# Nanobody substitutions at the surface of a Bacteroidota response regulator

A phenylalanine at the very end of the target chain offers its aromatic ring to several side chains of the starting nanobody (VHH). The target is a response regulator from Bacteroidota, possibly a single domain of it.

Target sequence: MYKIQIKNVLLAEDDEEDVLLFETVLSELNQEVKVDVASDGNELMKILNQVATLPEMIFLDLNMPHKNGFECLREIKSNEKWNSIKIVILSTSSQPQQIETAYKGGADLYLAKPVSYTHFKNMMEKCLSLNWEDLKQTVF

Starting nanobody: QLQLVESGGGLVQAGGSLRLSCTASGSAFIMGWFRQGPGKEREFVAYIYWYKDGTYYADSVKGRFTISRDNAKNTLYLQMNSLKSEDTAVYYCAAQPLDFLLGTVWGKGTRVTVSS

A model of the two together, with the target as the first chain:
């Protein structure tokens, strides 16, 4: 029923354990998904300037060294070359004000980091299966 | 817990207009309207992104219905113009909470009856 068709994902995350968890989960969901990793906001911007094929989706940790996630979100969404990339915020915060700020800054989805592997896998499967062109098929 | 309360339904003459409201008790990423006519399955009417631009309509209501939002009042609207007898249904507000894993939340519905 749900089909993951995304092929290129970029993860911006400085925590090596979270990176490993993310890569493991995506590999289990669909081995064909390519994951590039940026360990901070400056590396994220460098990758975007250098790649031949833009990622279809970026998972973005808001708290990164050198250039925080809100700065990255703003910069990506204000750039005509990059503003169509789907940006999913991953954060440990469930504060409504932070969530609202992320969406106002252009985030396409905000996900609270779950405490269990199984919940994270289910969350990622649903997220990667979204039909952004027609959300009534996959959201409602 | 996110809760949705619809209002504004009623009896209206064909060709008339009606505005539905849906007040949410919390935040949603996307909100929309669905309807269920007598003896029919629930069908999509329209949805709107809550924090960015974007509206989408079923073909049967395009040009006649307008979905909108007032974020300050946390309220979703459906303006229904040029109503037809086929628009008679219970109209449901729907929302996907910001916590994506919680799934879709539905209101209890508000009845719209279009008389000829």
């Amino acid at each position: 029923m749900y089909k993951i068709q995304i092929k290129n994902v970029l993860l911006a995350e400085d925590d090596e354990e979270d990176v490993l968890l993310f890569e493991t989960v995506l590999s289990e969901l669909n081995q064909e998904v390519k994951v590039d990793v940026a360990s901070d906001g400056n590396e994220l911007m460098k990758i975007l300037n250098q790649v031949a094929t833009l990622p279809e989706m970026i998972f973005l940790d808001l708290n990164m060294p050198h250039k925080n996630g809100f700065e990255c979100l703003r910069e990506i969404k204000s750039n005509e070359k990059w503003n169509s990339i789907k940006i999913v915020i991953l954060s440990t915060s469930s504060q409504p004000q932070q969530i609202e700020t992320a969406y106002k800054g252009g985030a396409d989805l905000y996900l609270a980091k779950p405490v269990s592997y199984t919940h994270f896998k289910n969350m990622m499967e649903k997220c990667l299966s979204l039909n952004w062109e027609d959300l009534k098929q996959t959201v409602f | 817990q996110l809760q949705l309360v619809e209002s504004g339904g009623g009896l209206v003459q064909a060709g008339g207009s009606l505005r539905l409201s849906c007040t949410a008790s919390g935040s949603a990423f996307i909100m929309g309207w669905f309807r269920q006519g007598p003896g029919k399955e629930r069908e999509f009417v329209a949805y709107i992104y809550w924090y960015k631009d974007g509206t989408y309509y079923a073909d049967s209501v395009k040009g006649r219905f307008t979905i909108s939002r007032d974020n300050a009042k946390n309220t979703l609207y459906l303006q229904m113009n040029s109503l037809k007898s086929e628009d008679t249904a219970v109209y449901y507000c729907a929302a996907q909470p910001l916590d994506f894993l919680l799934g879709t939340v539905w209101g209890k519905g508000t009845r719209v009856t279009v008389s000829s």

Nothing here is measured in a laboratory: structures and outcomes alike come from computational prediction of the interface. Numbering is sequential along each chain and follows no antibody scheme.

The terminal residue, target F140, initially meets binder I30, F34, Y47, A94 and T104. Each variant is made from the working design, the best one up to that point.

## I30W

The I30W variant comes out far behind in the prediction. Binder I30 rests against target L135 and F140, whereas the tryptophan variant cannot be placed reliably. The indole is probably too bulky for this space, and isoleucine stays.

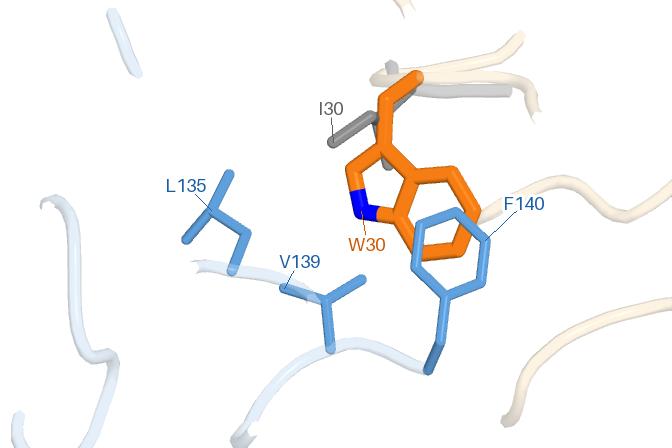
I30W, overlaid on the earlier pose near target L135, V139 and F140, with the old side chain gray, the new one orange and target residues blue. Each close-up shows one of several predicted models, with close polar atoms joined by dashes; the discussion ignores those that don't recur across predictions.

## Y47V and G103W

Together, Y47V and G103W fall far behind the working design. Binder Y47 contacts target L135, K136 and F140 and hydrogen-bonds to the L135 backbone, while binder G103 has no stable partner. The variant's pose is uncertain, so the cause could be the lost tyrosine, the bulk added to a flexible loop, or both.

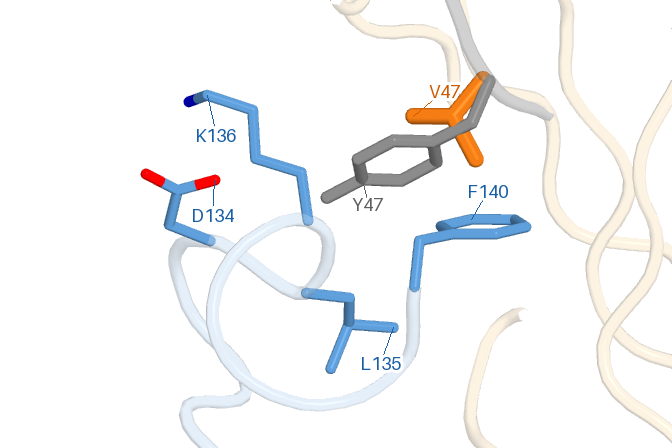
Y47V, overlaid on the earlier pose, with target D134, L135, K136 and F140.

## F29K

The prediction puts F29K behind. Binder F29 lies against target Y103, L109, W132 and V139. No dependable pose emerges with lysine, whose charge plausibly suits this hydrophobic patch poorly.

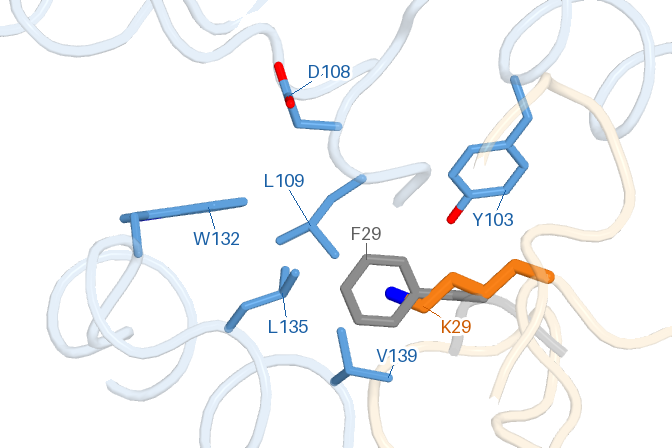
F29K beside target Y103, L109, W132 and V139.

## F29G, F100G and G103P

With F29G, F100G and G103P, the nanobody comes out behind. The glycines remove both the ring at binder position 29 and the one at position 100, which contacts target L109, L111, K126 and L130. Lost packing is a likely cause, but proline also restricts the loop, and the uncertain pose leaves these effects unresolved.

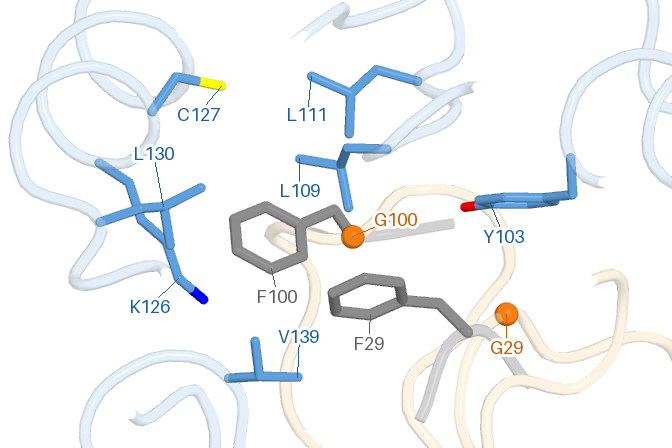
F100G and F29G with target Y103, L109, L111, K126, L130 and V139.

## T104P

T104P comes out ahead in the prediction and enters the working design. Proline keeps threonine's contact with target F140 but gives up its hydrogen bond to the target V139 backbone. Binder Y47 also loses its bond to target L135 and its contact with F140. These losses do not explain the gain, which may reflect the loop's preferred shape.

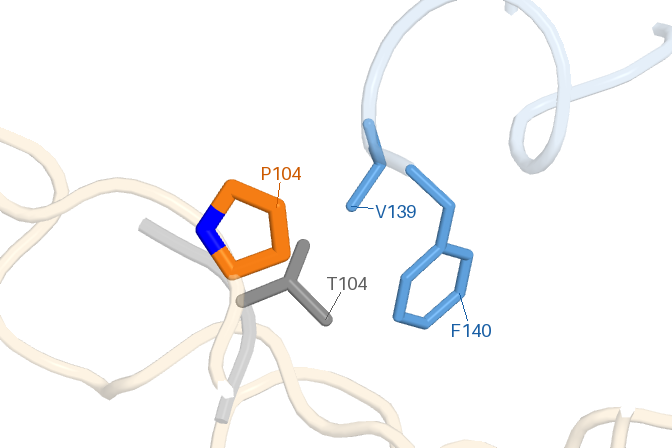
T104P next to target V139 and F140.

## K52R and L101N

Pairing K52R with L101N leaves the prediction about level, and neither is kept from this variant. Binder R52 preserves lysine's salt bridge to target D108 but lacks its bond to the A107 backbone. Binder N101 trades leucine's contact with target H119 for a hydrogen bond to the A112 backbone. The backbone of binder F100 also switches its bond from target K126 to Y110. Gains and losses may cancel.

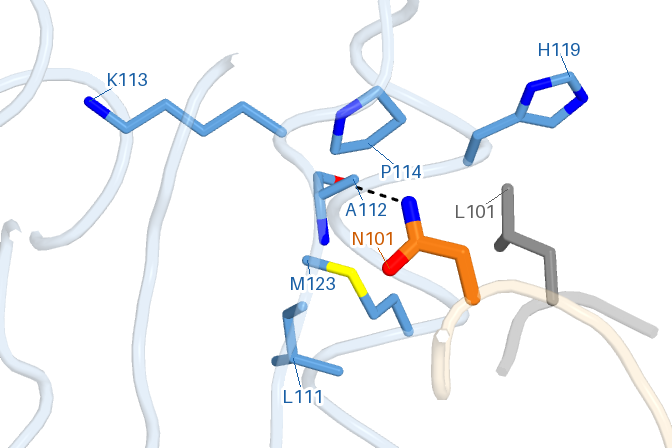
L101N among target L111, A112, H119 and M123.

## F29H, Y49R and L101N

The combination of F29H, Y49R and L101N moves ahead and becomes the working design. Binder H29 stays against target Y103, leaves L109 and L135, and hydrogen-bonds to the D108 backbone. Binder R49 exchanges tyrosine's contact with target L135 for a salt bridge to D108, although it approaches the like-charged target K86.

Where leucine touches target H119 and M123, binder N101 rests on target L111 and hydrogen-bonds to H119 and the A112 backbone. The added polar pairing probably helps, but this variant cannot assign the credit to one substitution.

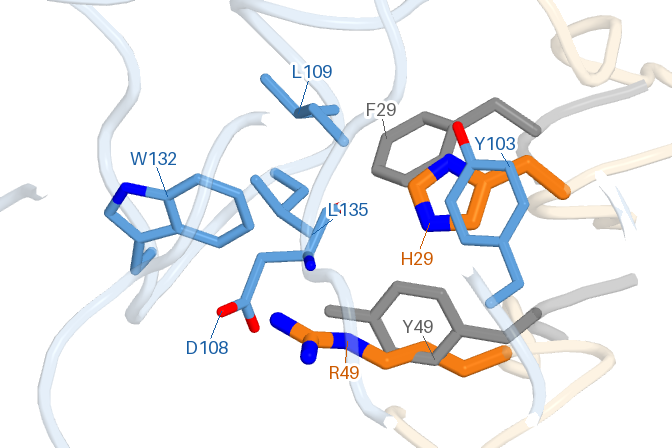
F29H and Y49R with target Y103, D108, L109 and L135.

## F100I

F100I lands far behind in the prediction. Binder F100 sits among target L109, M123, K126, C127 and L130, with its backbone bonded to that of target Y110. Isoleucine gains target L111, loses L109 and L130, and moves the backbone bond to K126. Binder H29 also loses its hold on target Y103 and D108. The shorter, branched side chain seems to seat the whole nanobody differently.

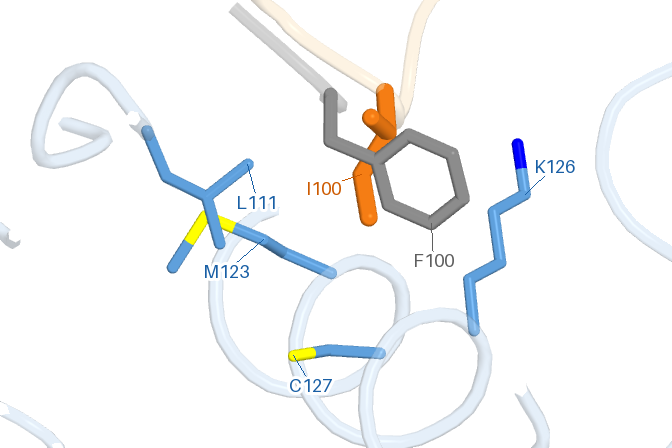
F100I with target L111, M123, K126 and C127, the earlier binder overlaid on the new pose.

## K52L, D99S and F100V

A variant carrying K52L, D99S and F100V comes out far behind. In the working design, binder K52 forms a salt bridge with target D108, binder D99 bonds to the target A112 backbone, and binder F100 fills its hydrophobic site. The variant has no reliable placement. Valine may share isoleucine's shortcoming, though any of the substitutions could contribute.

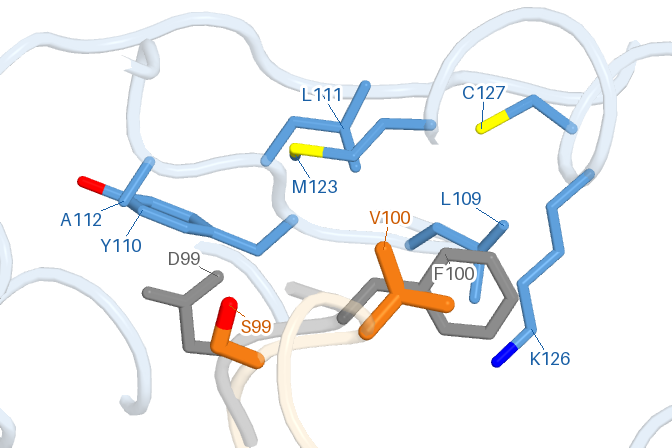
F100V and D99S near target L109, Y110, A112, M123 and C127.

## S27N and N101Y

S27N with N101Y trails the working design. Binder position 27 only grazes target E100 with either side chain. Binder Y101 lies against target H119 and M123 without asparagine's hydrogen bonds, which makes it the likelier cause.

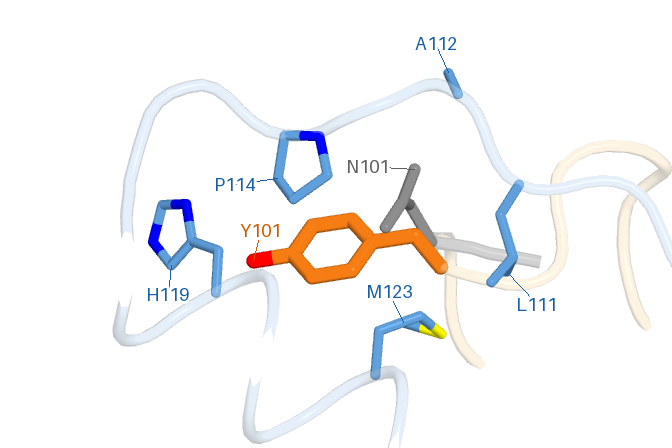
N101Y beside target L111, A112, H119 and M123.

## K52R and Q96E

The prediction places K52R with Q96E ahead, and both are carried forward. Binder K52 pairs with target D108 and bonds to the G106 backbone, but lies near the positive target K77. Arginine leaves both charges and bonds to the backbones of target Y103 and A107, a role that suits its forked hydrogen-bond donor.

Binder E96 touches target V139 as glutamine does. Binder L98 gains target P96 and E100, while binder H29 and Y47 lose hydrogen bonds. Arginine's new bonds may help, but K52R is not isolated here, and its earlier pairing with L101N comes out level.

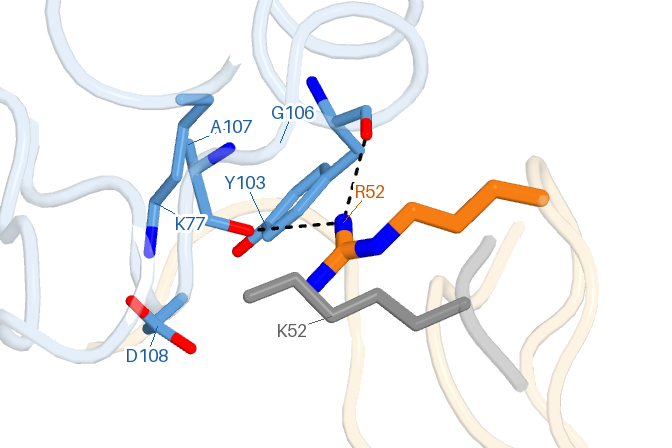
K52R with target K77, Y103, G106, A107 and D108.

## P104G

P104G finishes roughly even with the working design, so proline remains. Glycine gives up the contact with target F140 at little apparent cost. The earlier gain from T104P may therefore owe more to removing threonine, or to a bend that proline and glycine both allow, than to proline's packing.

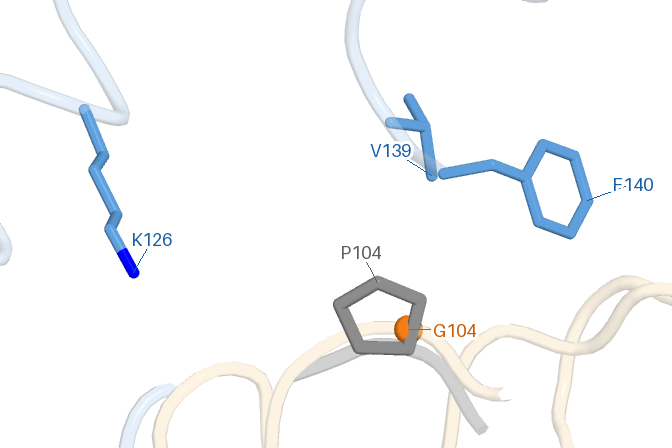
P104G near target K126, V139 and F140.

## N101L

Restoring leucine through N101L puts the variant far behind in the prediction. Binder L101 touches only target H119, without asparagine's hydrogen bonds to that residue and the A112 backbone. Bonds from binder Y51 to target E100 and from binder R52 to target Y103 also disappear. This single substitution shows that asparagine matters in this design, probably by anchoring the loop.

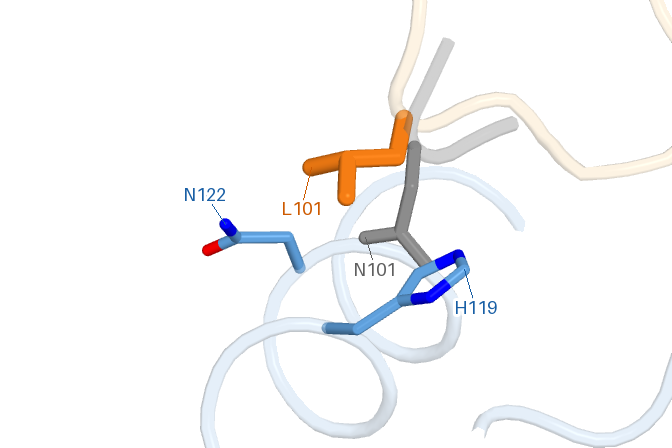
N101L with target H119 and N122, the earlier binder overlaid on the new pose.

## R49K, A94S and N101Q

R49K, A94S and N101Q jointly come out far behind. Binder R49 by now only brushes target L135, lysine there finds no lasting partner, and binder S94 keeps alanine's contact with target F140. Binder Q101 retains the bond to target A112 but loses the one to H119, and binder R52 loses its backbone bonds. The longer amide may displace the loop, although its effect is not isolated.

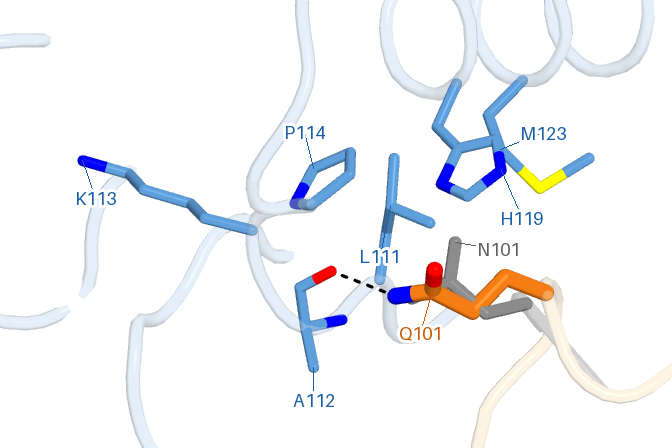
N101Q among target L111, A112, H119 and M123.

## D99Y

With D99Y, the design drops far behind in the prediction. Tyrosine spreads over target I99, Y110 and A112 but forfeits aspartate's hydrogen bond to the A112 backbone. Binder N101 loses target L111, and binder W106 loses target F140. A compact hydrogen-bonding group appears to suit this spot better than a broad ring.

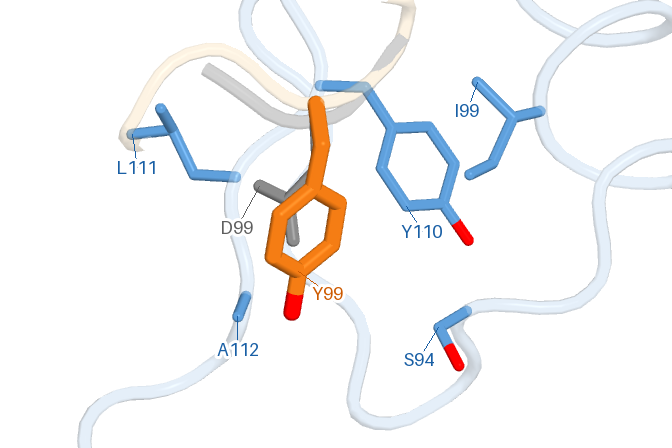
D99Y beside target I99, Y110, L111 and A112.

## R52M

R52M comes out behind, and arginine is retained. Methionine still touches target G106 but cannot donate hydrogen bonds to the target Y103 and A107 backbones. This suggests that arginine's polar tip contributes something that length alone does not.

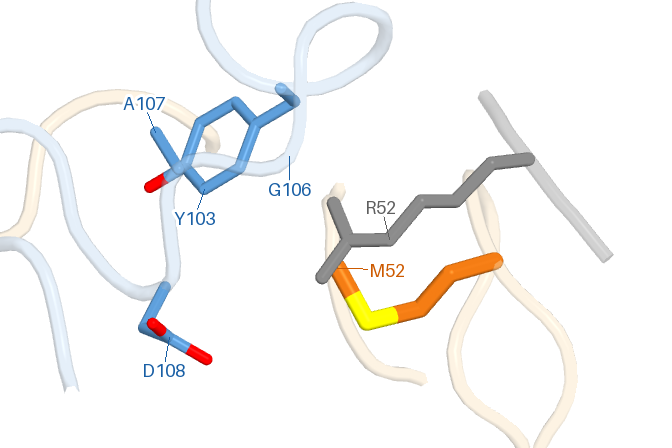
R52M with target Y103, G106, A107 and D108.

## The design with F29H, Y49R, K52R, Q96E, L101N and T104P

The best design overall carries F29H, Y49R, K52R, Q96E, L101N and T104P. It comes out far ahead of the starting nanobody, and its interface is predicted with confidence.

Final sequence: QLQLVESGGGLVQAGGSLRLSCTASGSAHIMGWFRQGPGKEREFVAYIRWYRDGTYYADSVKGRFTISRDNAKNTLYLQMNSLKSEDTAVYYCAAEPLDFNLGPVWGKGTRVTVSS

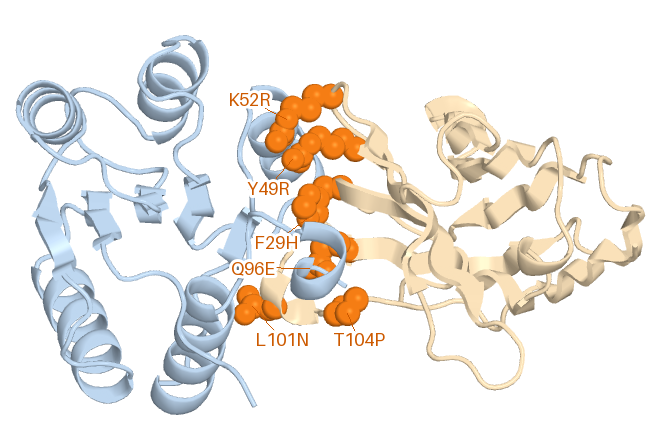
The whole final complex, with the target pale blue, the binder pale orange and side chains that differ from the start as orange spheres.

## What the target wants from a binder

The predictions favor a binder loop that follows the target strand from L109 to A112. Binder F100 pairs with that strand's backbone and sets its ring against target L109, M123, K126 and C127. On either side, binder D99 and N101 supply short polar groups that bond to the target A112 backbone, with N101 also reaching target H119. Isoleucine at 100, tyrosine at 99 and leucine at 101 each carry a large predicted cost.

Around target Y103, the favored design has a ring at binder position 29, packing from binder Y51 and L98, and an arginine at 52 that bonds to the target backbone. Target F140 is surrounded by binder I30, F34, A94, P104 and W106, while binder F44 and Y47 cover nearby target K136 and L135. Binder position 104 tolerates glycine, and the individual value of binder R49 and E96 is unresolved.

The predictions argue against tryptophan at binder position 30, lysine at 29, and trading the hydrogen bonds at 52, 99 or 101 for hydrophobic bulk.